# A nanobody interface on an Alteromonadales DUF4177 protein

The site on this DUF4177 domain-containing protein from Alteromonadales posed a mixed chemical problem. Nonpolar side chains lay among acids and lysines, so a binder had to cover greasy surface without stranding charged groups. All structures and binding outcomes here were computed, not measured.

Target sequence: MSKKIWNVKFIAGNPEIFTAVKIADKSPFTRAAANEAFENLASKGWRVWVEHVDTGERIAESSAEKQYSTQ

Starting nanobody: QVQLVESGGGLVQAGDSLRLACAASGITGYIDEMGWFRQAPGKEREYIARIDWDDGSAYYADSVKGRYTISRDNAKNTAYLQMNSLKPEDTANYYCAALVKEPGDKWPEYDDYWGQGTQVTVSS

A model of the two together, with the target as the first chain:
């Protein structure tokens, strides 16, 4: 059975404003499930990364690219 | 549909206090964070404060630290900004914003919403 040792973390919304680090529901994941969660969340344009639950080793990371309303 | 409505702005004198409110309606998910920003004519938008909805932890920009206080009332889906010792430099349109976690399917969904603003004018 693949180990569930990968947290998928992200910052949602405008990062100049909303800076709280969030953990994807169902974390921790297997490596494969973490990749699926990462790809989905990154496609929303958020800053997203995958890290080991114990060591903090990062195996994937994206930058925030979503353009946000300014009024 | 989610709407944010700011209120409490007006014309005040330097040294006065003012309390702004931002009421959220149409929430089908959960408010995750709320914040306040301001913009004066010809200037860039300035972040002021935000509050984590669940535990009430507040965070402030250095420019207003010690003078402004953000709070929330969970039952009313409302955030407040208490502004003390107001200065003419605080004159601006004040906007609120909310990050809402929507009812999701497979992956978490978050959307940000912005109010229309409320004007604060501080005369010397």
């Amino acid at each position: 059975m693949s180990k569930k040792i990968w947290n998928v973390k992200f910052i949602a919304g405008n990062p100049e404003i909303f800076t709280a680090v969030k953990i994807a529901d169902k974390s921790p994941f297997t490596r494969a499930a973490a990749n699926e969660a990462f790809e989905n969340l990154a496609s929303k344009g958020w800053r997203v990364w995958v890290e080991h639950v114990d060591t903090g080793e990062r195996i994937a990371e994206s930058s925030a690219e979503k353009q946000y309303s300014t009024q | 549909q989610v709407q944010l409505v700011e209120s409490g702005g007006g014309l005040v004198q330097a040294g006065d206090s003012l309390r702004l409110a931002c009421a959220a309606s149409g929430i089908t998910g959960y408010i995750d964070e709320m914040g306040w920003f301001r913009q004066a004519p010809g200037k860039e938008r300035e972040y002021i404060a935000r509050i984590d909805w669940d535990d009430g932890s507040a965070y402030y920009a250095d420019s207003v630290k010690g003078r402004y206080t953000i709070s929330r009332d969970n039952a009313k889906n409302t955030a407040y900004l208490q502004m003390n010792s107001l200065k003419p430099e605080d004159t601006a349109n004040y906007y609120c914003a909310a990050l809402v976690k929507e009812p999701g399917d497979k992956w978490p969904e978050y959307d940000d919403y912005w109010g229309q603003g409320t004007q604060v004018t501080v005369s010397s």

Residues are numbered sequentially along each chain, without an antibody numbering scheme. Every replacement was in the binder, and each trial was compared with the template, the best design up to that point.

## CDR1, CDR2 and CDR3 across the site

In trial 1, swapping in Glu33Arg, Pro108Asp and Asp112Arg left a weaker predicted binder, and the template stayed. Glu33 in CDR1 had formed a salt bridge with target Lys22. In CDR3, Pro108 had rested on target Phe10 and Leu41, and Asp112 on target Phe18 and Tyr68. The variant could not be placed reliably. A positive charge facing lysine and an acid facing nonpolar surface were plausible liabilities.

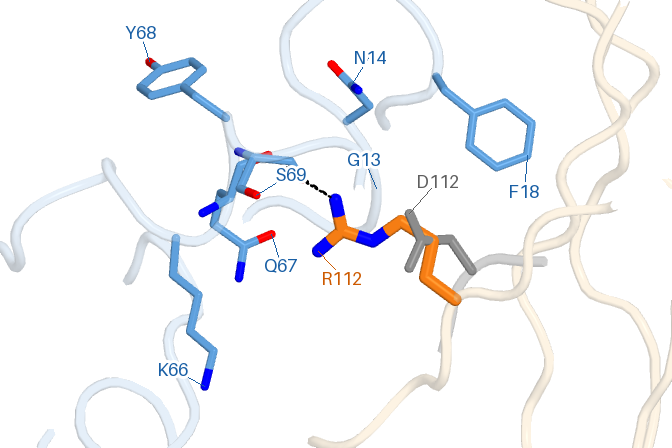
Asp112Arg near target Asn14, Phe18 and Tyr68, with the old side chain gray, the new one orange and target residues blue. Here and below, any dashes link polar atoms that lie close in one sampled model; some don't hold up in repeat predictions, and the text doesn't count them.

In trial 2, Asp52Asn and Pro108Gly rendered the binder stickier in the model, and the pair entered the template. Position 52 in CDR2 lost a faint contact with target Ala20, and Gly108 only brushed the surface proline had covered. Meanwhile, binder Glu33 traded target Lys22 for packing and hydrogen bonds with target Thr19. Glycine's flexibility may have let the binder settle differently, although neither replacement was tested alone.

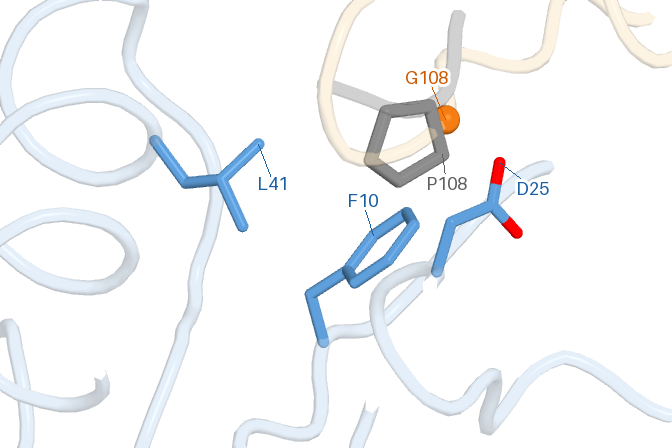
Pro108Gly beside target Phe10, Asp25 and Leu41.

## Around the target's Ile17–Thr19 loop

With Arg50Tyr and Ala98Val in place in trial 3, predicted binding fell, and both were dropped. Tyr50 in CDR2 kept arginine's hydrogen bond to target Thr19 but left Phe18 for Ala20. Val98 in CDR3, like alanine, hardly reached target Phe18. Binder Glu33 lost its hold on target Thr19 and returned to Lys22, suggesting that the added bulk disturbed the fit against this loop.

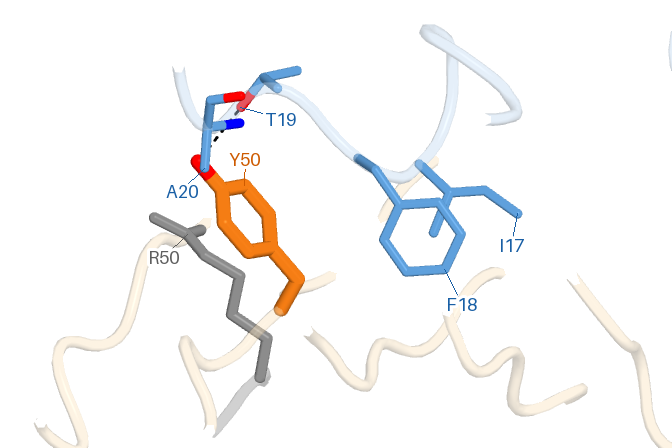
Arg50Tyr beside target Phe18, Thr19 and Ala20.

Given Gly35Asp, Leu99Tyr and Gly108Asp in trial 4, the binder was expected to bind far worse, so the template stood. Gly35 in CDR1 had grazed target Ile17 and Phe18, Leu99 in CDR3 had lain against target Phe18, and Gly108 had sat near target Phe10 and Asp25. No dependable complex emerged. The larger side chains may have crowded these spots, with the acids poorly suited to nonpolar neighbors.

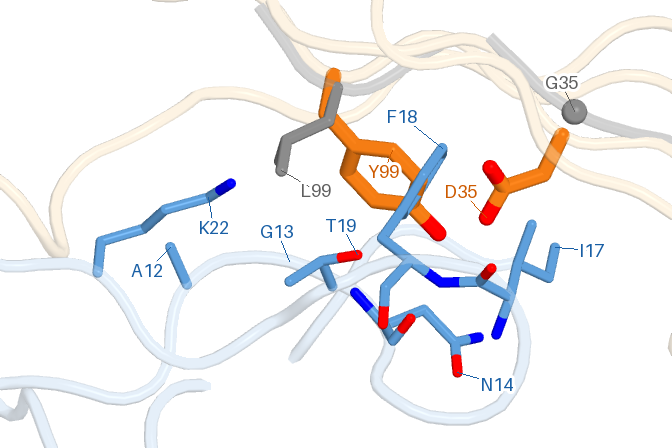
Leu99Tyr and Gly35Asp near target Ile17 and Phe18, with the variant laid onto the earlier design's pose.

Introduced together in trial 5, Gly108Ser, Tyr110Trp and Asp112Leu severely compromised predicted affinity and were discarded. Tyr110 in CDR3 had fitted against target Phe10, Ala12 and Lys22, while Asp112 had hydrogen-bonded to the target backbone at Asn14 and Ser69. The variant's position was uncertain. Leucine's side chain cannot form such bonds, and tryptophan or serine may have needed more room than was available.

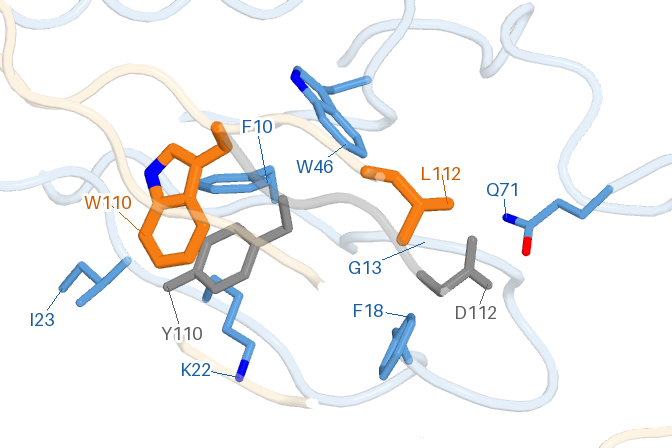
Tyr110Trp and Asp112Leu with target Phe10, Phe18, Lys22 and Trp46.

Swapping in Asp32Asn and Leu99Ile in trial 6 left a much weaker predicted binder, and neither was kept. Asp32 in CDR1 had paired with target Lys22, and Leu99 had covered part of target Phe18. The model found no convincing arrangement. Although both replacements preserved size, asparagine removed the charge and isoleucine moved a branch toward the backbone, and either could have mattered.

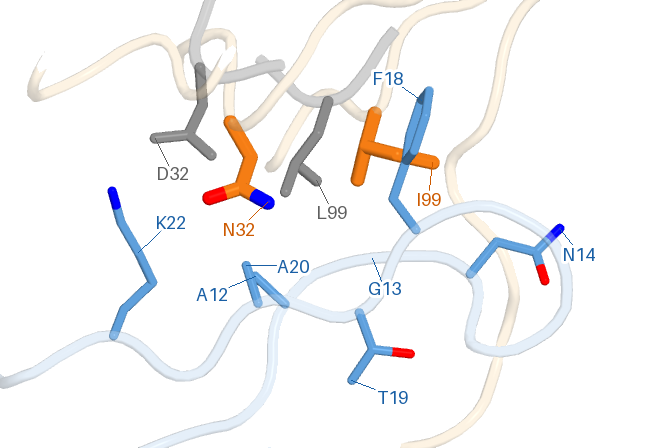
Leu99Ile and Asp32Asn near target Phe18 and Lys22.

## CDR3 against the target's helix

In trial 7, Trp107Tyr and Asp111Asn made the modelled binder stickier, and both were adopted. Tyr107 preserved tryptophan's backbone hydrogen bond with target Asp25 and its packing on Phe29, Ala37 and Asn40, giving up Ala24 and Glu36 while reaching Leu41. Asn111 had no lasting contact, where aspartate had just grazed target Lys66. The smaller ring may have fitted the helix better, but the two effects were not separated.

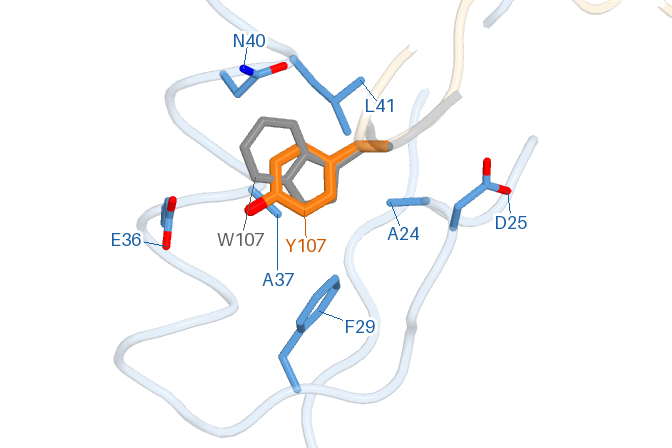
Trp107Tyr among target Asp25, Phe29, Ala37, Asn40 and Leu41.

With Asp105Gln, Tyr107Asn and Gly108Leu in place in trial 8, predicted binding fell steeply, and the template was retained. Target Lys44 had formed a salt bridge with binder Asp105 and a hydrogen bond with the backbone of binder Gly108. The variant had no reliable placement. Asparagine probably could not cover the nonpolar patch beneath the ring of Tyr107, and leucine may have crowded the loop.

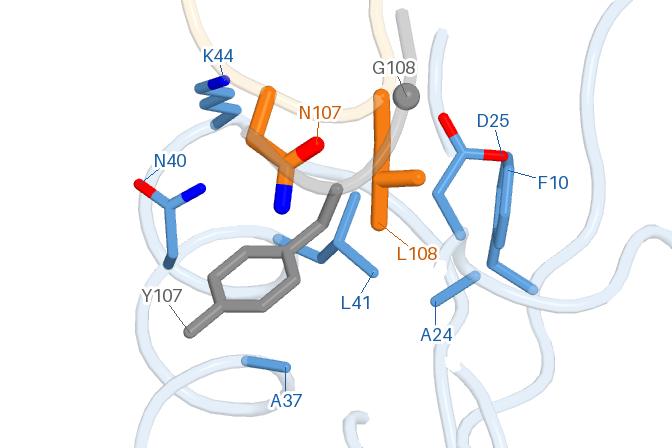
Tyr107Asn and Gly108Leu near target Asp25, Ala37, Leu41 and Lys44.

Given Lys106Leu and Gly108Val in trial 9, the binder was expected to bind worse, and the pair was set aside. Leu106 forfeited the salt bridge to target Glu36 and only skimmed Asn40. Val108 leaned on target Asp25 instead of bonding to Lys44, and binder Tyr107 lost its backbone bond to target Asp25. The new nonpolar contact apparently did not repay these polar losses.

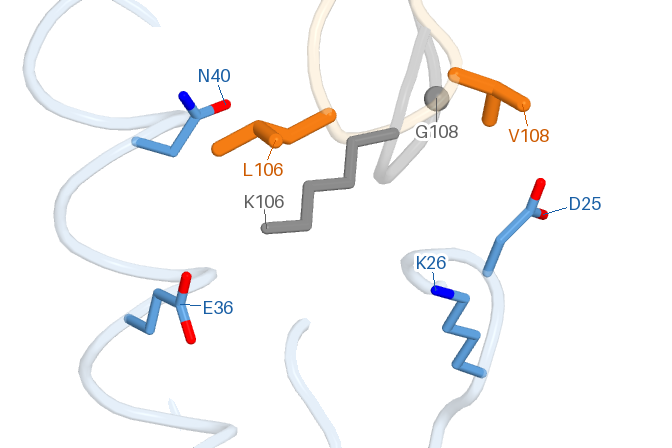
Gly108Val and Lys106Leu beside target Asp25, Glu36 and Asn40.

## Partners of target Phe18, Thr19 and Lys44

Introduced in trial 10, Arg50Lys and Ala97Pro roughly conserved predicted affinity, leaving the template unchanged. Lys50 still hydrogen-bonded to target Thr19, though it no longer lay on Phe18. Pro97, at the base of CDR3, touched target Phe18 as alanine had. A long, positively charged hydrogen-bond donor seemed an adequate substitute for arginine in this pairing.

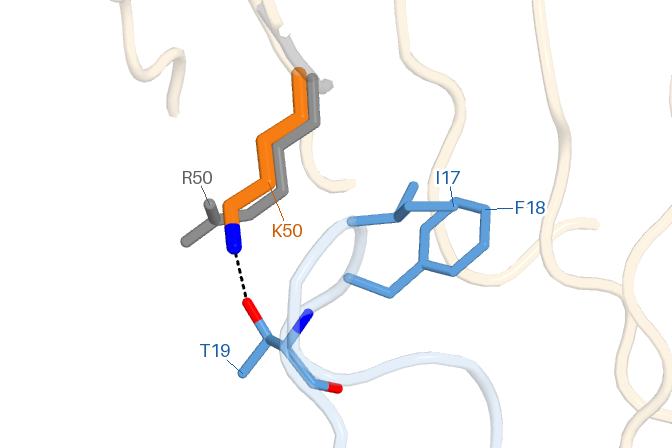
Arg50Lys beside target Ile17, Phe18 and Thr19.

Swapping in Glu33Gln, Glu102Ile and Asp105Pro in trial 11 left a stronger predicted binder, which became the template. Gln33 kept the packing on target Phe18 and Thr19 and the bond to the Thr19 backbone, but not to its side chain. Position 102 in CDR3 made no steady contact before or after. Pro105 gave up the salt bridge to target Lys44, but binder Glu109 took it over and also packed against target Leu41. Proline may have shaped the loop for this exchange, though the gain belonged to the whole set.

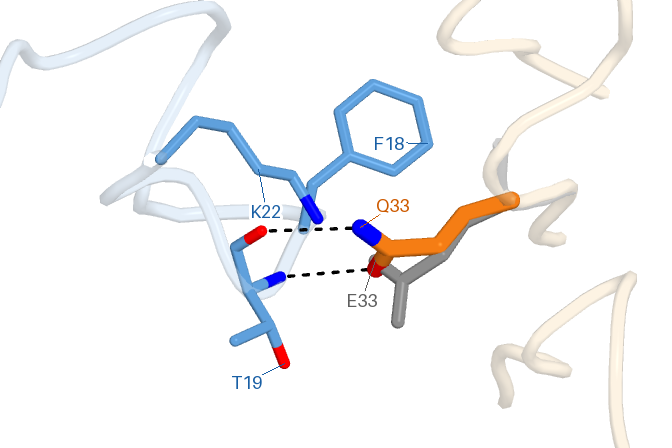
Glu33Gln beside target Phe18, Thr19 and Lys22.

In trial 12, Ala98Thr and Asp112Asn rendered the modelled binder about as sticky as before, and they were not carried forward. Thr98 remained at the fringe of target Phe18. Asn112 exchanged backbone bonding at target Ser69 for bonds at Asn14 and Phe18. Binder Phe37, Tyr47 and Ala97 gained contact with target Phe18, while Gln33 lost packing and Arg50 lost its hydrogen bond. The gains and losses appeared to cancel.

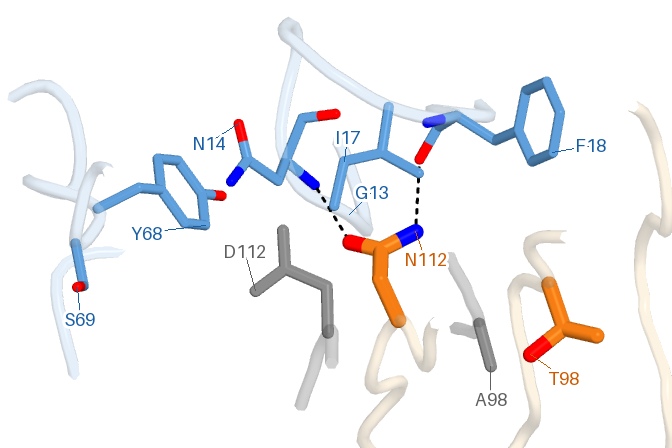
Asp112Asn and Ala98Thr near target Asn14, Ile17, Phe18 and Ser69.

With Arg50Leu and Pro105Asp in place in trial 13, predicted binding fell, and both were rejected. Leu50 still met target Phe18 but could not hydrogen-bond to Thr19. The restored Asp105 only brushed target Lys44, without recovering its earlier salt bridge. The missing hydrogen bond may have contributed, though trial 12 had absorbed that loss alongside new packing.

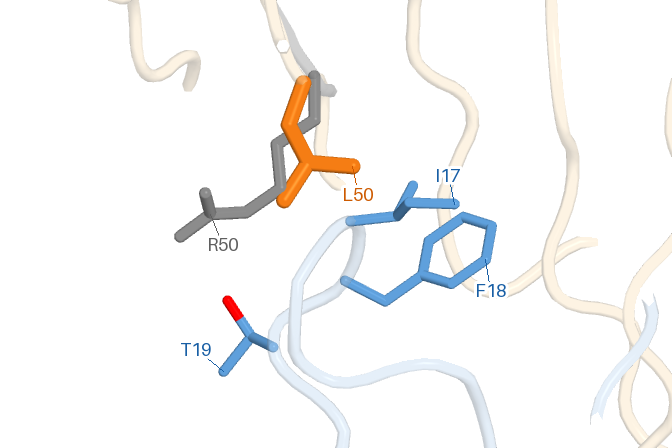
Arg50Leu beside target Ile17, Phe18 and Thr19.

## The CDR3 aromatics and CDR1

Given Tyr110Gln and Asn111Asp in trial 14, the binder was expected to bind far worse, and the template remained. Gln110 still reached target Ala12 and Lys22 but lost Phe10. Asp111 gained a salt bridge to target Lys66, while binder Glu109 lost packing on target Lys44 and a hydrogen bond to Trp46. Since earlier templates had carried Asp111, losing the aromatic ring was the likelier cause.

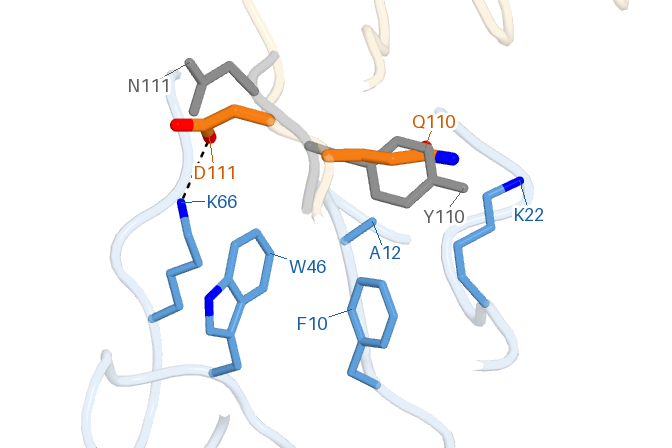
Tyr110Gln and Asn111Asp with target Phe10, Ala12, Lys22, Trp46 and Lys66.

Introduced in trial 15, Arg50Lys and Tyr107Lys badly compromised predicted affinity and were not retained. Lys107 formed a salt bridge with target Asp25, but tyrosine's backbone bond and its packing on target Phe29, Ala37 and Asn40 disappeared. The binder shifted, and its Lys101 lost target Asp25, while Lys50 and Gln33 lost their bonds to target Thr19. Lys50 had been tolerated in trial 10, which pointed toward position 107.

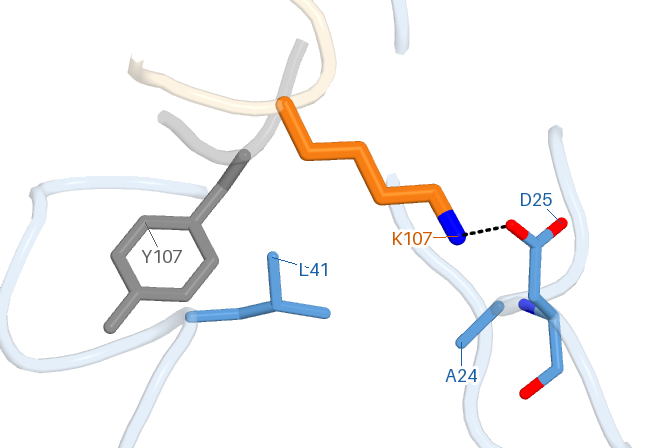
Tyr107Lys near target Ala24, Asp25 and Leu41, with the old binder laid onto the new pose.

Swapping in Gln33Thr, Gly35Val and Lys106Arg in trial 16 left a far weaker predicted binder, so none was adopted. Arg106 preserved the salt bridge to target Glu36. The shorter Thr33 lost the bond to the backbone of target Thr19, while Val35 pressed against target Ile17 and Phe18. Binder Arg50 and Glu109 both lost packing, suggesting that the CDR1 changes unsettled the wider interface.

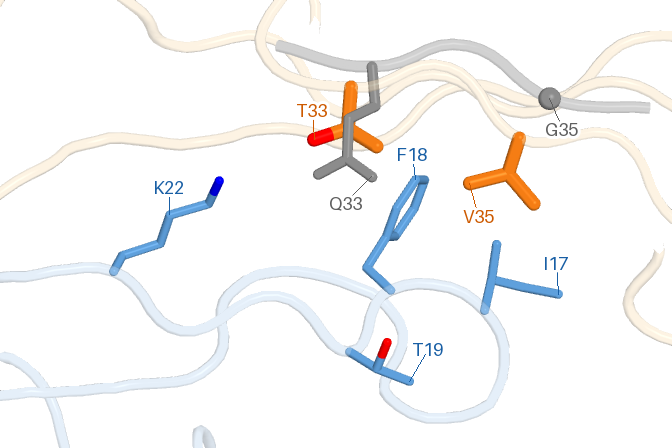
Gln33Thr and Gly35Val beside target Ile17, Phe18, Thr19 and Lys22.

## The whole interface

The best design came from trial 11 and carried Glu33Gln, Asp52Asn, Glu102Ile, Asp105Pro, Trp107Tyr, Pro108Gly and Asp111Asn. It was predicted to bind far better than the starting nanobody, with moderate confidence in the modelled interface.

Final sequence: QVQLVESGGGLVQAGDSLRLACAASGITGYIDQMGWFRQAPGKEREYIARINWDDGSAYYADSVKGRYTISRDNAKNTAYLQMNSLKPEDTANYYCAALVKIPGPKYGEYNDYWGQGTQVTVSS

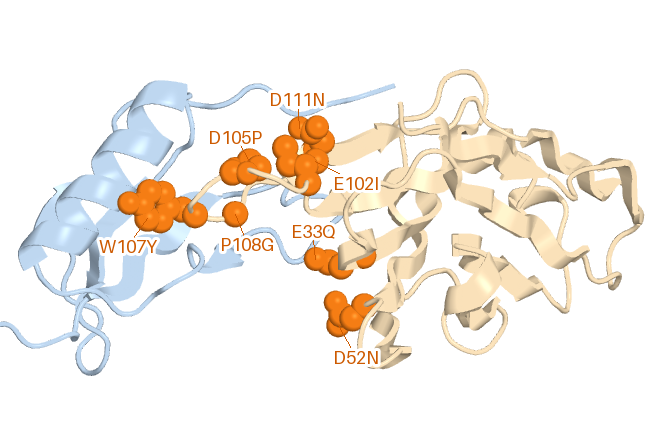
The whole final complex, with the target pale blue, the binder pale orange and side chains that differ from the start as orange spheres.

Because replacements came in groups, preferences at single positions remained inferences. The predictions favored aromatic rings at binder positions 107 and 110, the first against target Phe29, Ala37 and Asn40, the second against target Phe10, Ala12 and Lys22. Around the target's Ile17–Thr19 loop, they favored nonpolar cover from Leu99 and framework Trp114, a side chain such as Gln33 long enough to bond to the Thr19 backbone, and arginine or lysine at 50. A small polar residue, aspartate or asparagine, suited position 112 against the target backbone.

The favored design also matched the target's charges, with binder Asp32 facing Lys22, Lys101 facing Asp25, Lys106 facing Glu36 and Glu109 facing Lys44. The predictions argued against enlarging Gly35 or Gly108, placing acids against nonpolar surface, or giving up either aromatic ring, even when a new salt bridge formed.